Mutations in an antibody Fv modelled against a bacterial sterol-binding protein

The starting design is an antibody Fv that sits across a largely helical face of its target, a bacterial sterol-binding protein. Every structure and binding effect described here is computed rather than measured. Residues are numbered sequentially along each chain, not by an antibody convention.

Target: MTTAREKMKEIGERLAARSAEASSIGGVFRFDLQGEGGGTFLVNLRDAIGVQEGDGPAACTLRLSTGDFLDLVAGKVSGQELFFGQRLTVEGDMGLALKLQALMDLLR

Starting design: VH: EVQLQESGPSLVKPSQTLSLTCSVTGVSIKKLLNNWIRKFPGNKFEYMGYIYYKGKINYNPSLKSRISFTRDTSKNQFYLKLNSVTTEDTATYYCAIGIPVIWGAGTTVTVSS VL: DVVMTQSPVSLPVSLGDQASISCRSSQSLLHSNGNSFLHWFLQKPGQSPKLLIYKVSNRESGVPDRFSGSGSGTDFTFKISRVEAEDLGVYFCFQQSKSPSTFGGGTKLEIK

Target F83, F84, M94 and L98 form a hydrophobic patch, met by heavy-chain L32, L33, I97, I99, V101 and I102 and by light-chain F37, L51 and Y54. Polar contacts surround it. Heavy-chain CDR-H2 engages target S78 and E81, light-chain CDR-L1 hydrogen-bonds to target Q86, and light-chain CDR-L2 lies beside target D93. Each variant is made from the best design so far and compared with it.

(1) For binding the target, heavy-chain Y53R + light-chain E60R is predicted to be strongly detrimental. Y53 packs against and hydrogen-bonds to target S78 and E81, while E60 bonds to the backbone of target M94 and G95, close to the acidic D93. Both arginines look electrostatically attractive, yet the variant has no reliable docked arrangement. The two effects cannot be separated, and the starting design stays.

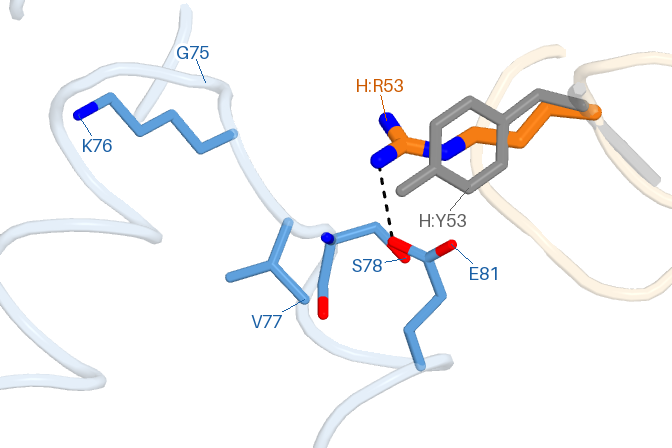
Heavy-chain Y53R near target S78 and E81, with the old side chain in gray, the new one in orange and target residues in blue. In every panel, a dashed line is a polar contact in that particular model; the text follows the consensus of the predictions, so the two can differ.

(2) Heavy-chain K30T is classified as strongly affinity-reducing in the prediction and is not kept. K30, in CDR-H1, makes no persistent contact with the target, but with threonine there the complex cannot be modelled with confidence. The contacts do not explain this.

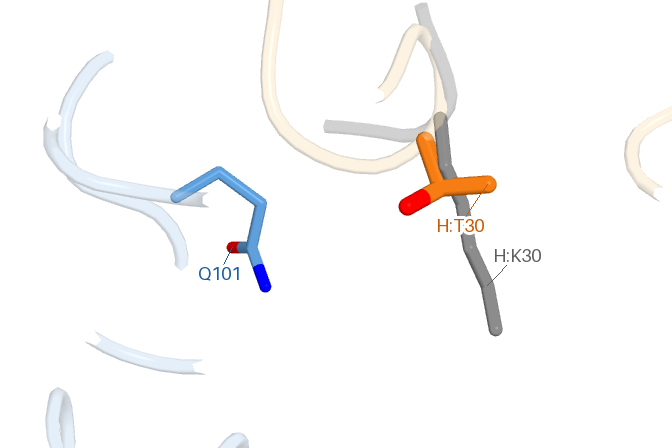
Heavy-chain K30T with target Q101.

(3) The heavy-chain I99R variant is set against the best design so far, and its predicted binding is judged far worse. I99, in CDR-H3, nestles against target F83, F84 and M94. Arginine yields no dependable binding mode, probably because these nonpolar side chains offer nothing to compensate a buried charge. Isoleucine stays.

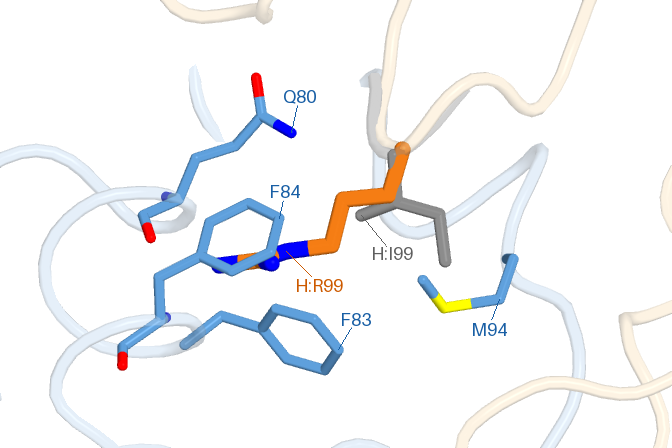
Heavy-chain I99R, overlaid on the earlier design's pose, with target Q80, F83, F84 and M94.

(4) As far as predicted binding goes, heavy-chain K54V + light-chain R59W is highly detrimental. K54 forms a salt bridge with target E81, which valine cannot make, whereas R59 only grazes target G92. The variant's placement is uncertain, and it is dropped. The lost charge pair is a plausible cause, but the bulky tryptophan may also matter.

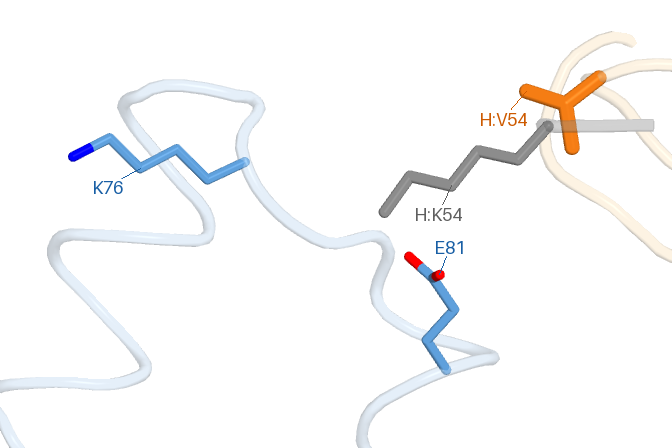
Heavy-chain K54V with target K76 and E81.

(5) Heavy-chain Y53F + light-chain F37Y + E60V is classed as sharply reducing predicted affinity. Y53F removes a hydroxyl beside target S78 and E81, F37Y adds one against target F83, F84 and Q86, and E60V takes away a polar group near the target M94 backbone. No convincing complex emerges to show which matters, and none is kept.

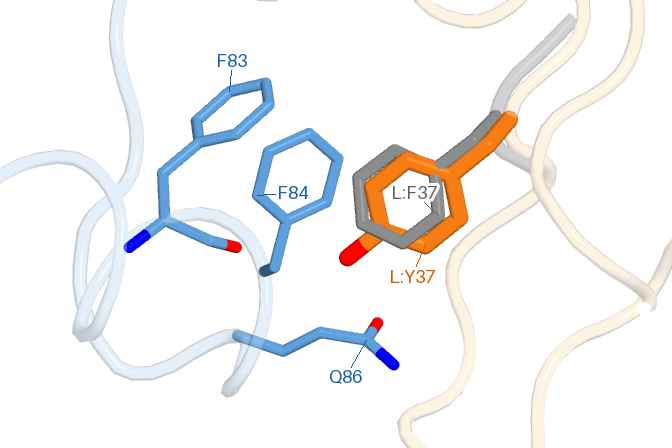
Light-chain F37Y, overlaid on the earlier design's pose, with target F83, F84 and Q86.

(6) Against the best design so far, heavy-chain I102Y is predicted to bind far better. The CDR-H3 isoleucine touches only target L98. Tyrosine retains that contact, lies against target G95 and hydrogen-bonds to its backbone, although heavy-chain I97 loses touch with L98. Glycine leaves its backbone accessible, which plausibly suits a ring with a polar tip in this setting. The mutation is carried forward.

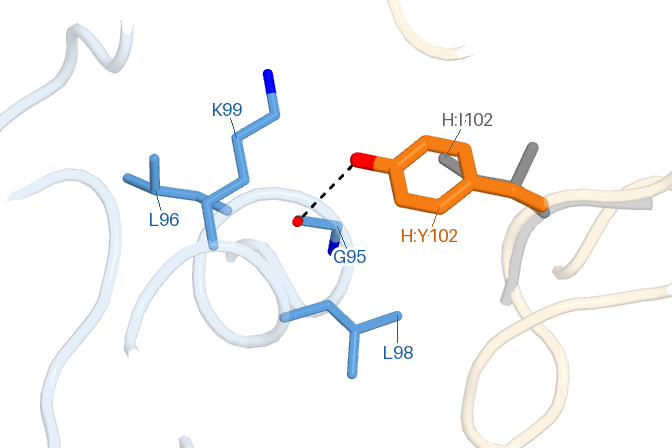
Heavy-chain I102Y with target G95, L96, L98 and K99.

(7) For target binding, heavy-chain Y53R alone is computed to be strongly detrimental. The tyrosine's packing and hydrogen bonds at target S78 and E81 give way to a complex with no trustworthy orientation. Arginine is therefore damaging without help from a second mutation, perhaps because a flexible chain supports this edge less well than a flat ring. Y53 stays.

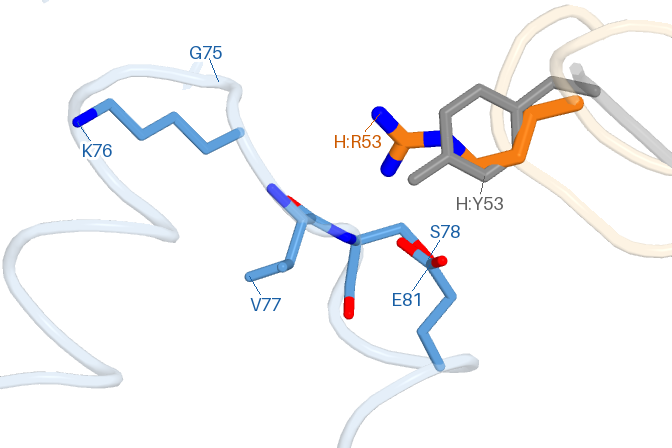
Heavy-chain Y53R, overlaid on the earlier design's pose, with target G75, K76, V77, S78 and E81.

(8) Heavy-chain L33F + I99D + light-chain F37L is classified as greatly lowering predicted affinity and is discarded. All three original residues touch target F84, and the variant cannot be docked reliably. Aspartate in the hydrophobic patch is a natural suspect, given variant 3, but enlarging L33 and shrinking F37 could also spoil the fit.

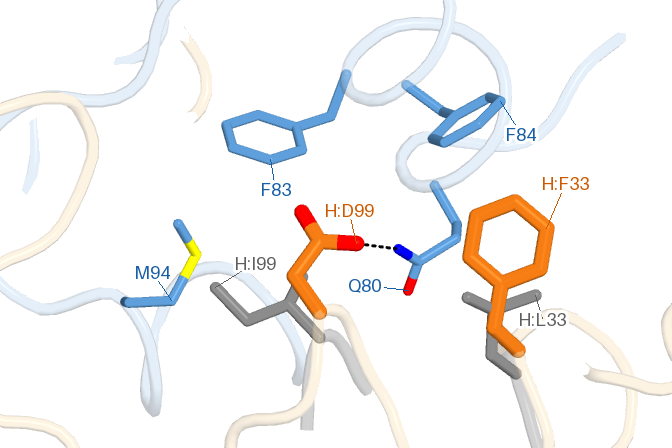
Heavy-chain I99D + L33F with target Q80, F83, F84 and M94.

(9) Compared with the best design so far, heavy-chain Y52N + I57T + Y102I is judged worse in predicted binding. N52 gives up the tyrosine's contacts with target S78, Q80 and E81, and I102 keeps target L98 but loses G95. Position 57 makes no lasting contact in either form. Heavy-chain K31 and Y53 also lose their hydrogen bonds to the target backbone. No single mutation can be blamed, and the set is not retained.

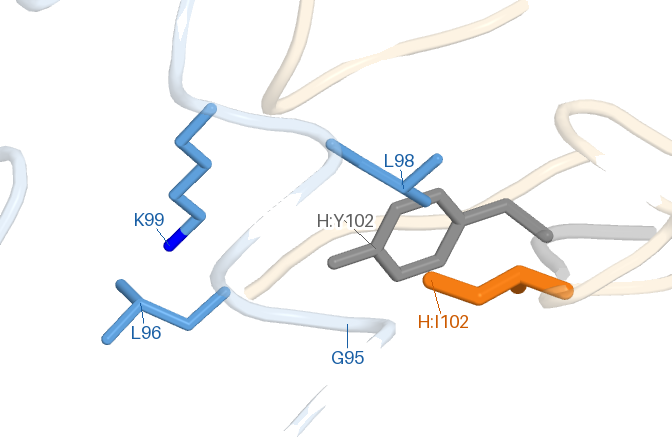
Heavy-chain Y102I with target G95, L96, L98 and K99.

(10) In binding terms, heavy-chain I99L + Y102H is expected to be highly detrimental. L99 only brushes target F83, F84 and M94, where isoleucine packs firmly, and H102 makes scant contact with target G95 and L98, without the tyrosine's hydrogen bond. Both mutations are chemically mild, which suggests that CDR-H3 depends on shape, although their shares are unknown. Neither is kept.

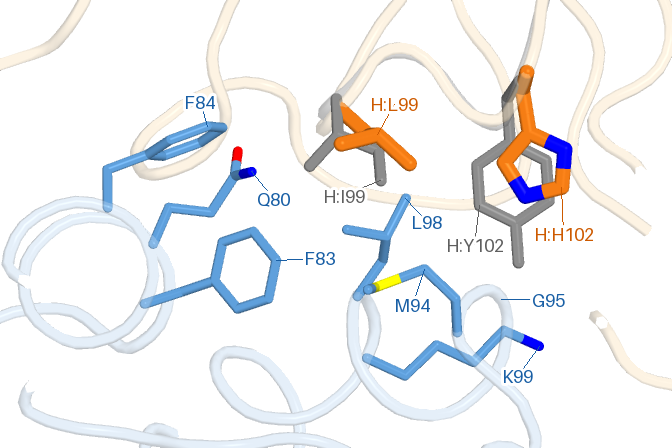
Heavy-chain I99L + Y102H with target Q80, F83, F84, M94, G95, L98 and K99.

(11) Heavy-chain K31R + light-chain N33K + E60Q is classified as affinity-enhancing in the prediction. R31 keeps the hydrogen bond to the target G75 backbone and the packing against Q101, but no longer touches S78 or sits near the like-charged R108. K33 trades a hydrogen bond to target Q86 for packing. Q60 replaces an acid beside target D93 with an amide that hydrogen-bonds to it, keeping the backbone bond to M94 though not to G95. Relief of charge repulsion is a reasonable explanation, but no mutation is isolated. All three are carried forward.

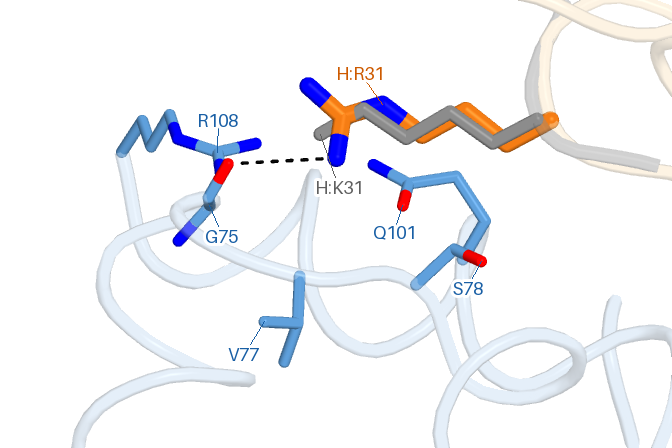
Heavy-chain K31R with target G75, V77, S78, Q101 and R108.

(12) The heavy-chain R31T + light-chain R59K variant is judged about equivalent to the best design so far in predicted binding. T31 still rests against target Q101 but loses the bond to the G75 backbone, and K59, like arginine, just skims target G92. Heavy-chain Y53 gains a hydrogen bond to target S78, and light-chain bonds to target Q86 rearrange. The G75 bond seems dispensable or compensated. The best design so far is unchanged.

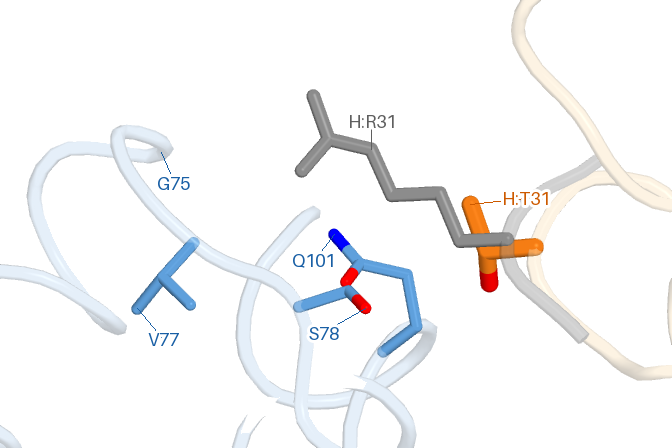
Heavy-chain R31T with target G75, V77, S78 and Q101.

(13) For binding the target, heavy-chain L33Y + light-chain Y54N is predicted to be detrimental. Y33 reproduces the leucine's contacts with target Q80 and F84. At light-chain framework position 54, asparagine still touches target M94 but loses the tyrosine's packing against V90 and its backbone bonds to V90 and G92. The shorter reach is the likelier cause, though it is not tested alone. The pair is dropped.

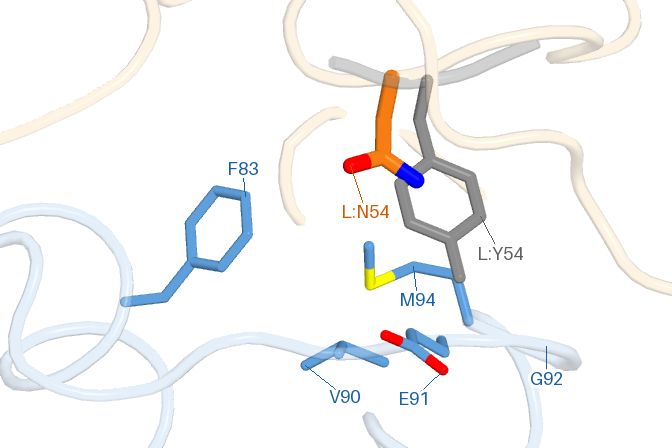
Light-chain Y54N with target F83, V90, E91, G92 and M94.

(14) Heavy-chain Y52N + light-chain R59Q is classed as raising predicted affinity, and both mutations are carried forward. N52 loses the tyrosine's contacts with target S78 and E81, and Q59 remains marginal at target G92. Heavy-chain Y53 shifts from target S78 toward Q80, while heavy-chain R31 picks up S78. These exchanges do not clearly explain the gain. Y52N also appears in variant 9, so its effect may depend on the mutations around it.

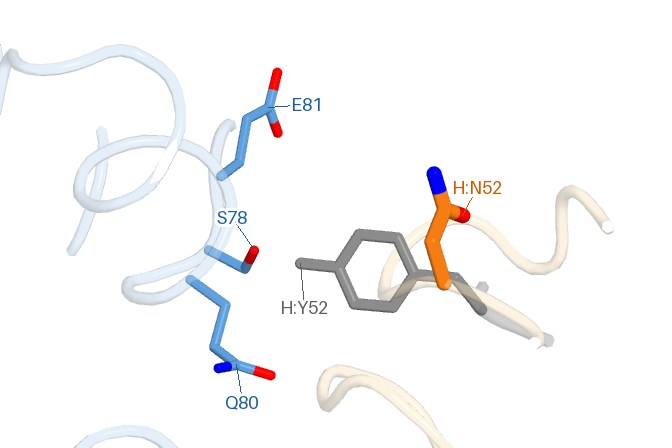
Heavy-chain Y52N with target S78, Q80 and E81.

(15) Set against the best design so far, heavy-chain Y102I is predicted to bind about equally well. Isoleucine gives up the packing and hydrogen bond at target G95 but holds L98, which heavy-chain I97 also touches again. The large advantage of tyrosine in variant 6 thus appears to depend on background, and the intervening mutations may have made it less necessary. Y102 stays.

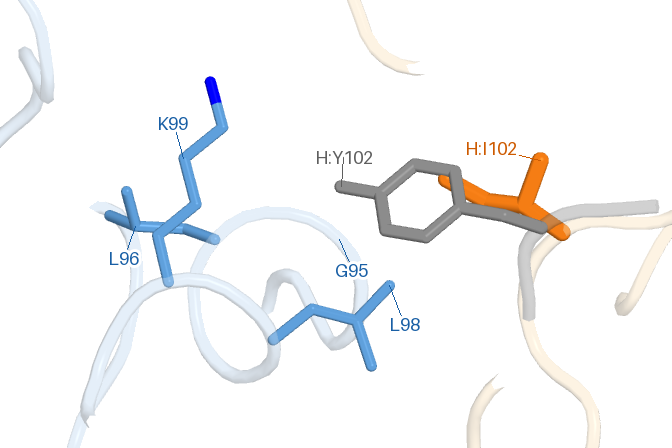
Heavy-chain Y102I with target G95, L96, L98 and K99.

(16) As for predicted binding, heavy-chain Y53R + G98S + light-chain Y54E is strongly detrimental. It replaces two rings, one against target Q80 and E81 and the other against target V90 and M94, with charged side chains. It also enlarges a glycine lying at the edge of contact with target Q80 and L98. No credible complex results, and the variant is discarded. Y53R could suffice, as in variant 7, but the others may contribute.

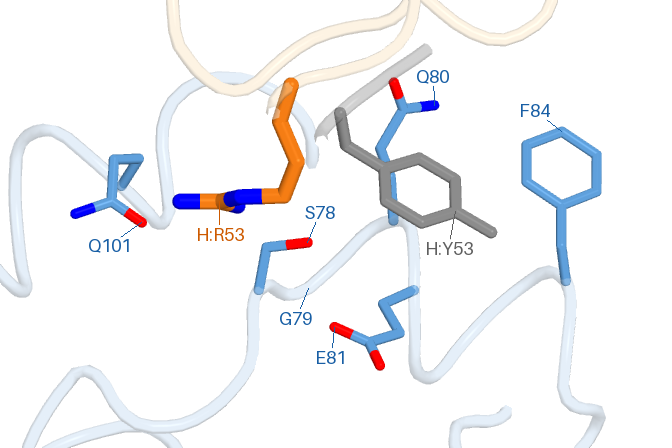
Heavy-chain Y53R, overlaid on the earlier design's pose, with target S78, G79, Q80, E81, F84 and Q101.

The best design overall is variant 14, which carries heavy-chain K31R + Y52N + I102Y and light-chain N33K + R59Q + E60Q. Its interface is modelled with confidence, and it is predicted to bind far better than the starting design.

Final design: VH: EVQLQESGPSLVKPSQTLSLTCSVTGVSIKRLLNNWIRKFPGNKFEYMGYINYKGKINYNPSLKSRISFTRDTSKNQFYLKLNSVTTEDTATYYCAIGIPVYWGAGTTVTVSS VL: DVVMTQSPVSLPVSLGDQASISCRSSQSLLHSKGNSFLHWFLQKPGQSPKLLIYKVSNQQSGVPDRFSGSGSGTDFTFKISRVEAEDLGVYFCFQQSKSPSTFGGGTKLEIK

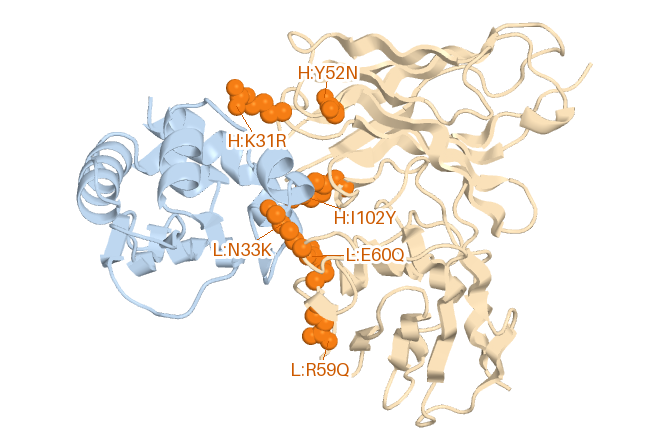
The whole final complex, with the target in pale blue, the Fv in pale orange and side chains that differ from the start as orange spheres.

The predictions favor close nonpolar packing over target F83, F84, M94 and L98, supplied by heavy-chain L32, L33, I99 and V101 and light-chain F37. Heavy-chain 102 suits a side chain that covers target L98: tyrosine adds a bond to the G95 backbone, though isoleucine does about as well in the final background. At the edges, the favored designs keep tyrosine at heavy-chain 53, against target Q80 and E81, and at light-chain 54, against target V90 and M94. They also have heavy-chain K54 paired with target E81, a neutral amide at light-chain 60 beside target D93, and polar CDR-L1 residues around target Q86. Several of these preferences rest on combined mutations.

The predictions most clearly disfavor arginine at heavy-chain 99 or 53 and threonine at heavy-chain 30. Charge in the hydrophobic patch is best avoided, and a nearby acid on the target does not by itself justify replacing a well-packed ring with a positive side chain.